The target was a Large polyvalent protein associated domain-containing protein from Tannerella, possibly a single domain of it.

Target sequence: MKDLDVERALRRYAEDLVSRYPWLTIRFEYSEKRSVYLVSYSPAQKINENESFIRESMAFEDRMNDIYDDDAPLFCDDEELFKLSPEAEVIRHRPGRIRPPKPKRVRPAEVAQPMEA

Starting nanobody (VHH) sequence: QLQLQESGPGLVKPSETLSLTCTVSGGSISISKRAWGWIRQPPGKGLEWIGHILLGEIRKYNPSLENRVTISVDTSKNQFSLKLSSVTAADTAVYYCARRGFERNFVGHRGQGTLVTVSS

Co-folded model of the target and the binder:
Amino acid sequence: MKDLDVERALRRYAEDLVSRYPWLTIRFEYSEKRSVYLVSYSPAQKINENESFIRESMAFEDRMNDIYDDDAPLFCDDEELFKLSPEAEVIRHRPGRIRPPKPKRVRPAEVAQPMEA
Amino acid sequence: QLQLQESGPGLVKPSETLSLTCTVSGGSISISKRAWGWIRQPPGKGLEWIGHILLGEIRKYNPSLENRVTISVDTSKNQFSLKLSSVTAADTAVYYCARRGFERNFVGHRGQGTLVTVSS
């Protein structure tokens, strides 16, 4: 079953990362077959050259594993562990000014751990 | 509580096959949603990912090792194994099994490690 708290955490994480790593693309979706979220970073060549990104992504992934254990998202580079569907969300750096999202209603059950450096 | 324990010979002769087993307790490989794999740390070097298996999907191996590596699973014993063929002194390392095993992120639940020395 989908966990909307995981989805929001992943989206916040992905949008923060692509704002700071302009070369980065992140795709993610919930897998009904595996009953977890699947996350793919690309391109692996840029990832392998960036120790700051590697350290940061490992920290988030470990935090998700600590919270959700066996139900944590699965992560990989360039879809090498699993293939995502065409409907998977795509998050990339948006050129131009970075704006906060328009205000939206706060959901009562929305819970995600903050990402701190 | 999930626990992983490496076992196997600590000394292997050059050109032979290194063989290790990881025994998992406090959790089940057959129903897990995670990948399971092996990493190693040569003396004075960083961690090196060897490979992992996502049950029902794929096995993925480090390209520098892939023609020498086999990872297999025995779900009835709740174990998985590593075979590394044609070893040399460069394969001397502390070997860890882990739940997570993702290529560049091998921080996670892992065993204490077992030293394997390749020597004549």

The site spanned helices, strands and loops of the target. It included an acidic loop (Asp69 to Asp71), a strand (Leu74 to Asp77), a helical face bearing Met58 and Glu61, the basic Lys33 and Arg34, and the hydrophobic Leu81 and Phe82. Numbering is sequential along each chain and follows no antibody scheme. All structures and outcomes were predictions, with no experimental affinity data behind them.

With asparagine in place of Arg34 in CDR1 and phenylalanine in place of His52 in CDR2, the nanobody was expected to be a weaker binder than the starting design. The arginine had hydrogen-bonded to the backbone of target Asp70, Ala72 and Pro73 and rested against Leu74, whereas asparagine bonded only to Asp70. Phenylalanine lost the histidine's contact with target Leu81, and binder Ser32 and Lys33 lost hydrogen bonds to target Asp70. Either replacement could have been responsible.

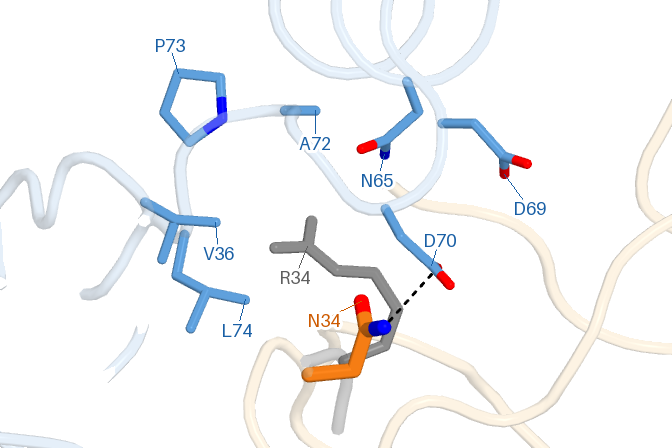
Asparagine (orange) in place of binder Arg34 (gray), with target residues including Asp70, Ala72 and Pro73 in blue. Throughout, dashed lines are the polar contacts of just the one model drawn; only those that persist from model to model count as bonds in the text.

Threonine in place of Lys33 in CDR1 was predicted to weaken binding greatly. The lysine had formed a salt bridge with target Asp71, hydrogen-bonded to the Ser35 backbone and lain against Val36. The variant could not be placed reliably on the target, plausibly because a short, neutral side chain could not serve the acidic loop.

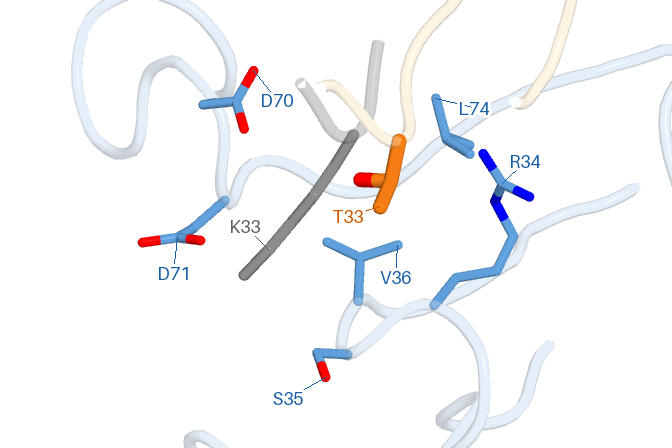
Threonine in place of binder Lys33, overlaid on the earlier pose near target Ser35, Val36 and Asp71.

Glycine in place of Arg104 in CDR3 was computed to be highly unfavorable. Arginine had paired with target Asp77, hydrogen-bonded to Ser57 and touched Ile47. No dependable complex emerged, consistent with glycine removing those side-chain interactions and perhaps loosening the loop.

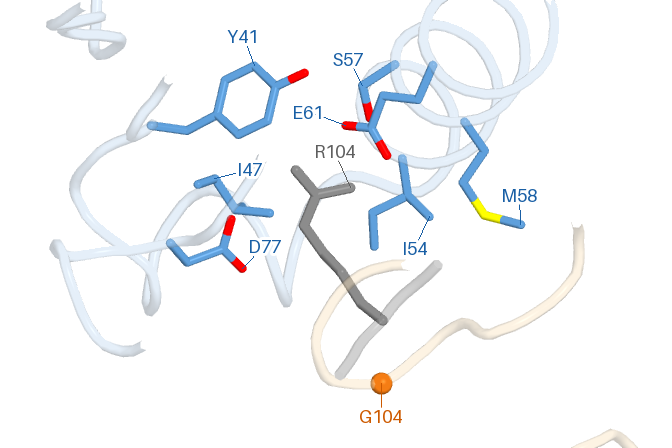
Glycine in place of binder Arg104, overlaid on the earlier pose near target Ile47, Ser57 and Asp77.

A CDR2 variant with aspartate in place of Leu54 and isoleucine in place of Leu55 scored far below the starting design. Leu54 had nestled among target Arg34, Leu74 and Leu81, while Leu55 only grazed that arginine. The variant's binding mode was uncertain. A charge beside the target's leucines seemed the likelier cause, although the replacements were not separated.

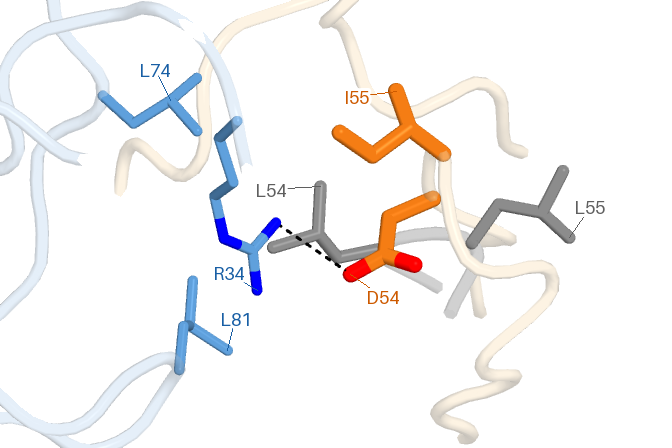
Aspartate and isoleucine in place of binder Leu54 and Leu55, with target Arg34, Leu74 and Leu81.

Leucine in place of binder Arg34 was predicted to be severely damaging, and no reliable arrangement was found. Leucine offered hydrophobic bulk but no side-chain hydrogen-bond donors, which probably left the backbone of the target's acidic loop without a partner.

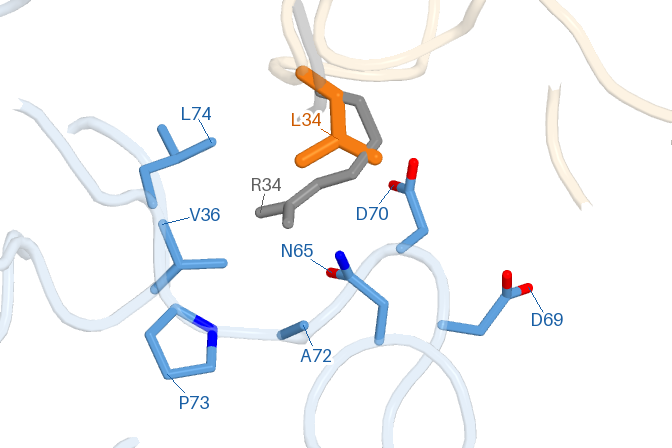
Leucine in place of binder Arg34, overlaid on the earlier pose near target Asp70, Ala72 and Leu74.

Tyrosine in place of both Arg34 in CDR1 and Glu57 in CDR2 was expected to give a much weaker binder. The variant gave up the arginine that had gripped the acidic loop and the glutamate that had formed salt bridges with target Lys33 and Arg34. Its position on the target was unresolved, as was each replacement's share of the loss.

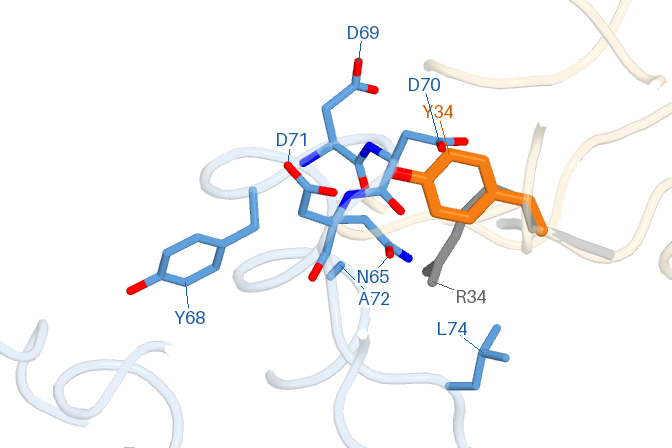
Tyrosine in place of binder Arg34, overlaid on the earlier pose near target Asn65, Asp70 and Leu74.

Serine in place of Gly108 in CDR3 scored far below the starting design, still the best design so far. The glycine had only brushed target Asp62, and the variant yielded no trustworthy complex. Contacts did not explain this, although the loop may have needed glycine's small size or backbone freedom.

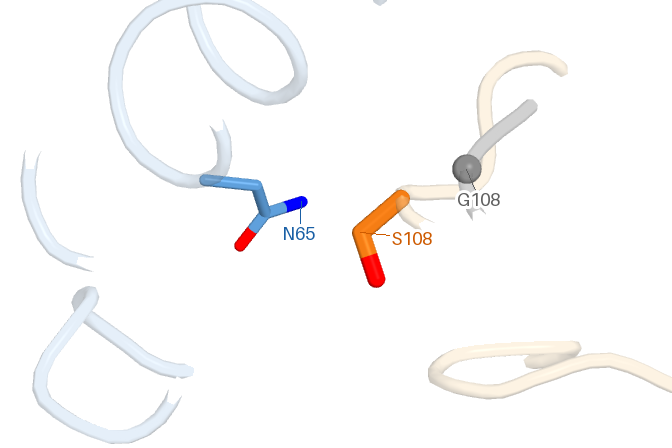
Serine in place of binder Gly108, overlaid on the earlier pose near target Asn65.

Serine in place of Ile58 in CDR2 was predicted to strengthen binding and was carried forward. A nonpolar contact with target Leu81 became a hydrogen bond to its backbone. Further hydrogen bonds joined binder Arg34, Gly56 and Asn105 to target Asn65, Lys33 and Met58, respectively, suggesting that the smaller, polar residue let the wider interface settle.

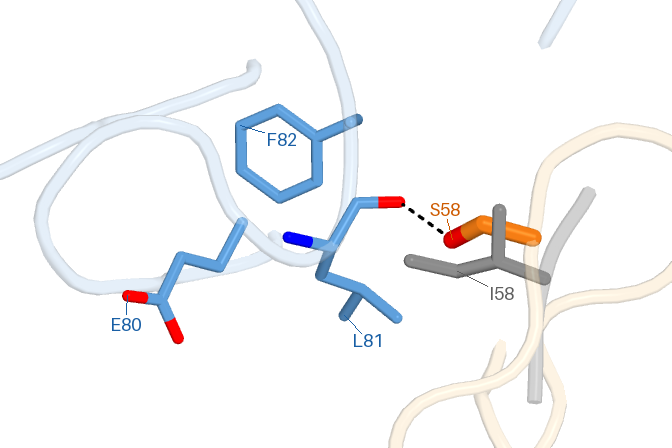
Serine in place of binder Ile58, with target Glu80, Leu81 and Phe82.

Isoleucine in place of Asn105 in CDR3 was computed to be unfavorable relative to the Ser58 design. Asparagine had hydrogen-bonded to target Glu61, Asp62 and the Met58 backbone, whereas isoleucine made no lasting contact. Binder Arg99 also lost its salt bridge to target Asp70. This helical face appeared to prefer a polar partner.

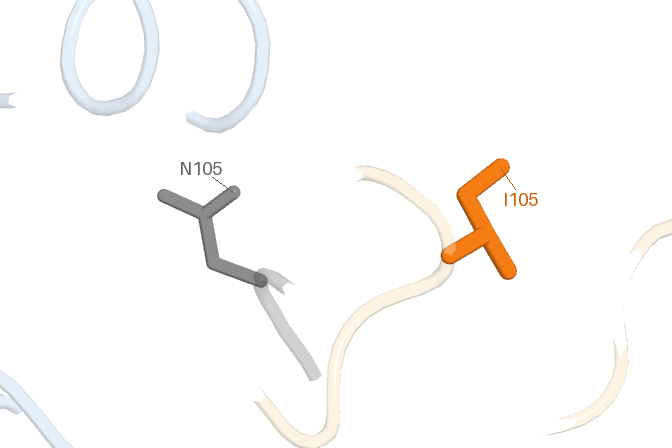
Isoleucine in place of binder Asn105, with the earlier binder overlaid on the new pose and no target residue close enough to draw.

Serine in place of binder Lys33 was predicted to be very damaging. Serine still touched target Val36 and hydrogen-bonded to the Asp70 backbone, but the salt bridge to Asp71 disappeared. Binder Gly56 and Glu57 also released target Lys33. As with threonine, the result suggested a need for length and positive charge.

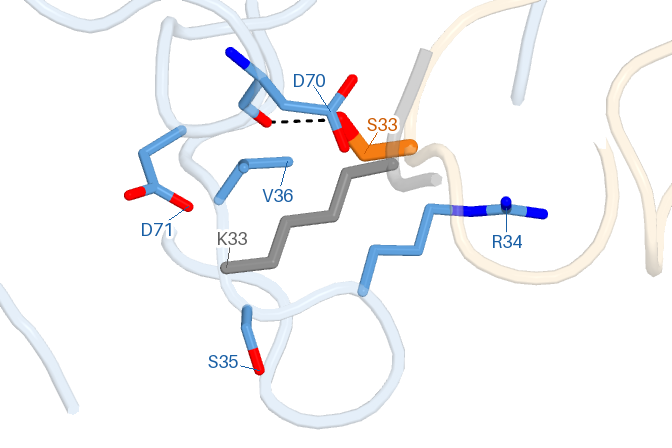
Serine in place of binder Lys33, with target Val36, Asp70 and Asp71.

With histidine in place of Arg99 in CDR3, the variant scored far below the best design so far. Arginine had formed salt bridges with target Asp69 and Asp70. Histidine held no persistent contact, and the binder shifted. Shorter and mostly neutral, it was probably a poor match for these carboxylates.

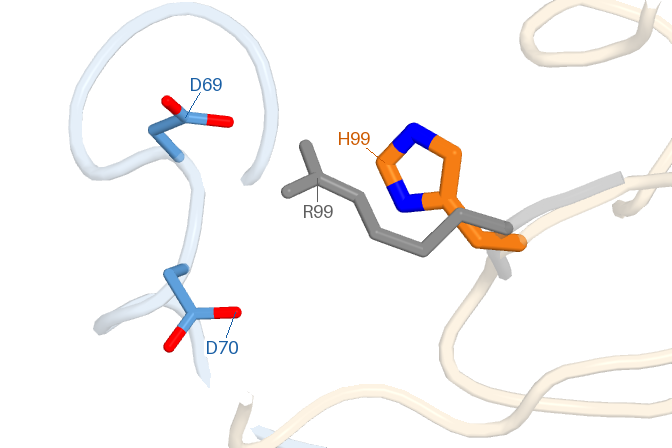
Histidine in place of binder Arg99, with target Asp69 and Asp70.

Lysine in place of binder Arg104 was predicted to weaken binding sharply. Lysine kept the salt bridge to target Asp77 but exchanged contacts with Ile47 and Ser57 for Asn48 and Ile54. Hydrogen bonds from binder Arg34 to target Asn65 and from binder Asn105 to target Met58 were lost. Charge alone seemed insufficient without arginine's broad, flat guanidinium group.

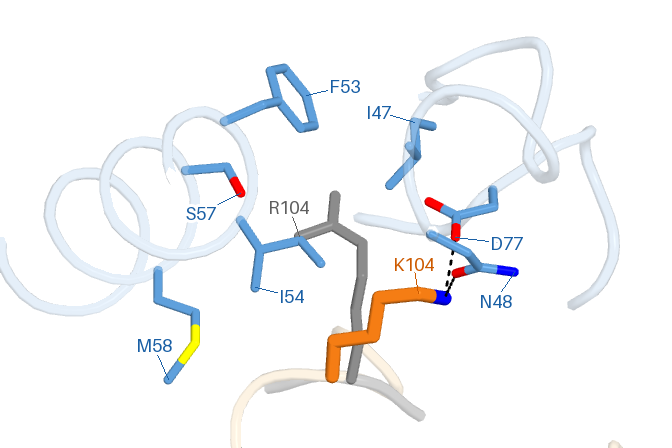
Lysine in place of binder Arg104, with target Ile47, Asn48, Ile54, Ser57 and Asp77.

Valine in place of binder Leu54 was computed to be strongly unfavorable. Leucine had reached target Arg34, Leu74, Leu81 and Phe82, but valine retained only Leu81. Nearby binder Gly56 and Ser58 lost their hydrogen bonds to the target as well. Although hydrophobic, valine was apparently too short to fill this patch.

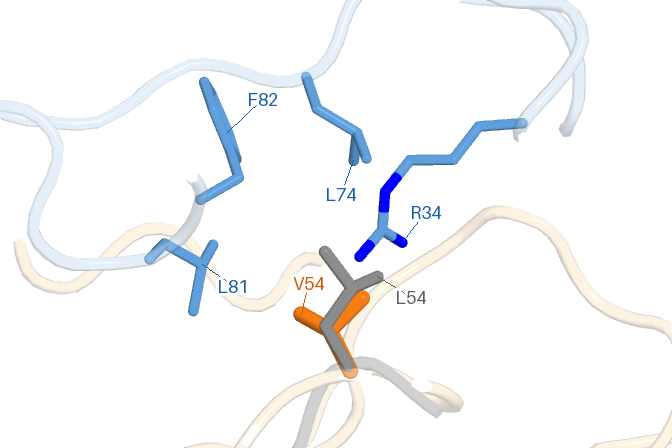
Valine in place of binder Leu54, with target Arg34, Leu74, Leu81 and Phe82.

Asparagine in place of Arg100 together with tyrosine in place of Phe102, both in CDR3, was predicted to be highly advantageous, and the pair was carried forward alongside Ser58. Tyrosine preserved the ring's contacts with target Glu61 and Phe75 to Asp77, adding contact with Tyr41 and a hydrogen bond to Asp77. The binder shifted, and its Arg104 switched hydrogen-bond partners from target Ser57 to Asn48. Neither residue at position 100 engaged the target steadily. The new hydroxyl offered a plausible explanation, but an indirect contribution from Asn100 could not be excluded.

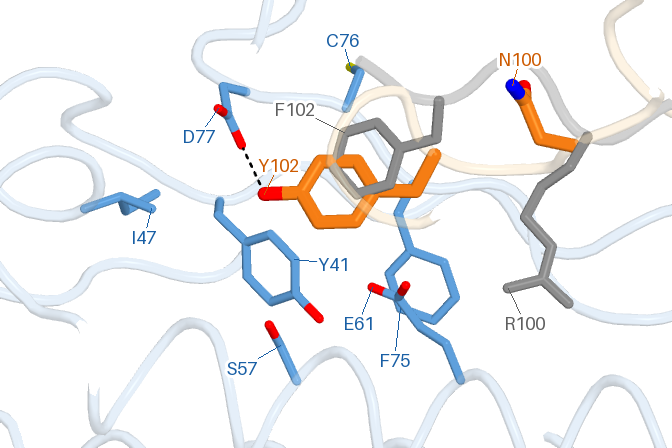
Tyrosine and asparagine in place of binder Phe102 and Arg100, with target Tyr41, Glu61, Phe75 and Asp77.

A variant with asparagine in place of Ser32 in CDR1 and tyrosine in place of Glu57 in CDR2 scored far below this new best design. Serine's hydrogen bond to target Asp70 vanished. Tyrosine lay against target Arg34 and Phe82 but lacked glutamate's salt bridge to target Lys33. The binder moved, and its own Lys33 lost hydrogen bonds to target Ser35 and Asp70. The polar losses apparently outweighed the gains, though neither replacement was tested alone.

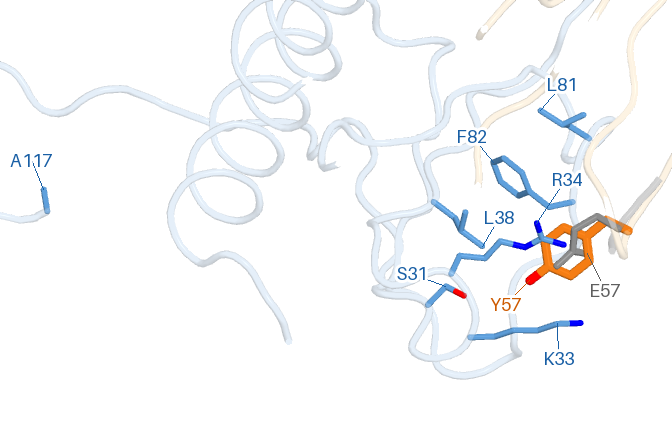
Tyrosine in place of binder Glu57, with target Lys33, Arg34 and Phe82.

Valine in place of Ile53 in CDR2 was expected to make a weaker binder. Neither side chain consistently touched the target, and the only change was an added contact between binder Lys33 and target Asp70. The contacts left the result unexplained, though poorer internal support for CDR2 was possible.

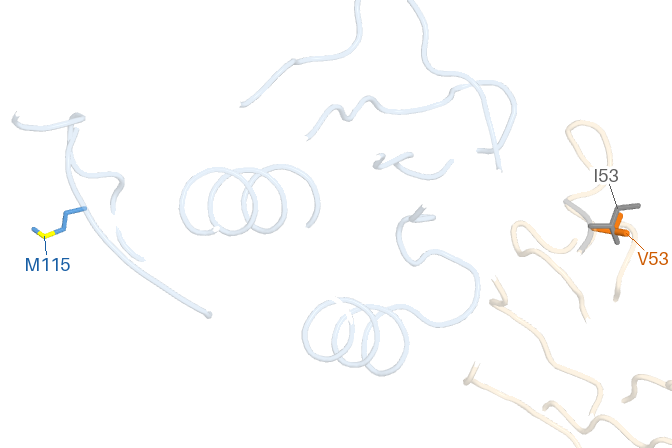
Valine in place of binder Ile53, with target Met115.

Histidine in place of binder Arg99, now alongside Asn100 and Tyr102, was again predicted to weaken binding greatly. The salt bridges to target Asp69 and Asp70 were lost and the binder shifted. Its Gly101 lost a backbone hydrogen bond with target Phe75, and its Tyr102 parted from target Tyr41. The altered CDR3 seemed still to depend on this arginine.

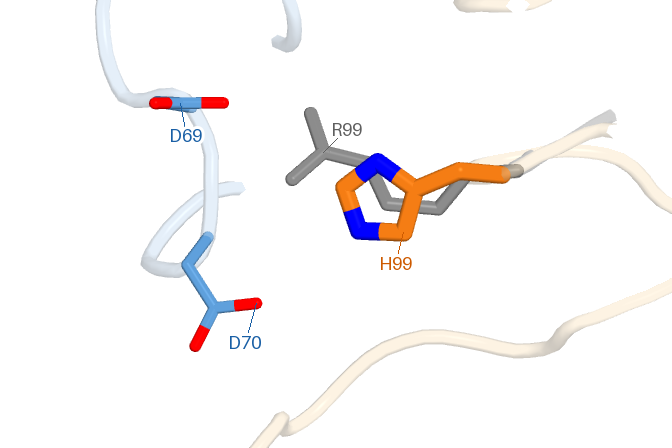
Histidine in place of binder Arg99, shown beside target Asp69 and Asp70.

The best design overall carried Ser58, Asn100 and Tyr102. It was expected to be a much stronger binder than the starting design, and its interface was modelled with confidence.

Final sequence: QLQLQESGPGLVKPSETLSLTCTVSGGSISISKRAWGWIRQPPGKGLEWIGHILLGESRKYNPSLENRVTISVDTSKNQFSLKLSSVTAADTAVYYCARNGYERNFVGHRGQGTLVTVSS

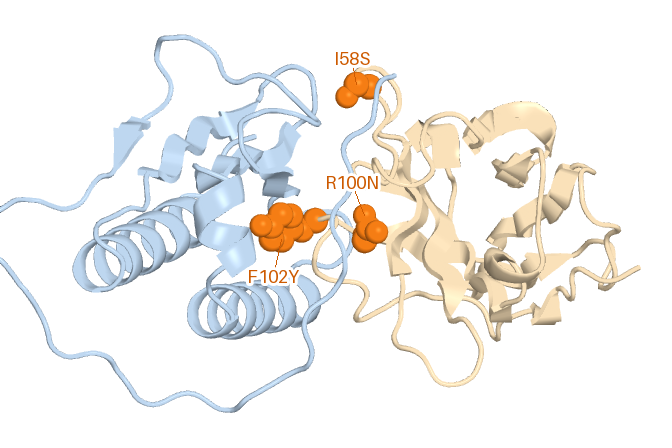
The final complex, with the target pale blue, the binder pale orange and side chains differing from the start as orange spheres.

For this target, the predictions favored long, basic binder side chains at the acidic loop (Lys33, Arg34 and Arg99) and arginine specifically at position 104, facing target Asp77. They also favored a full-length leucine at binder position 54 for the hydrophobic patch and a polar Asn105 against the helix. Tyr102 along the target strand was favored in combination with Asn100. A small, polar Ser58 was preferred to isoleucine, although its hydrogen bond did not persist in the final complex. Support for keeping binder Ser32, His52 and Glu57 came only from paired replacements. The predictions argued against shortening or neutralizing the basic anchors, shrinking Leu54, or assuming that binder residues with little target contact, such as Ile53 and Gly108, were free to change.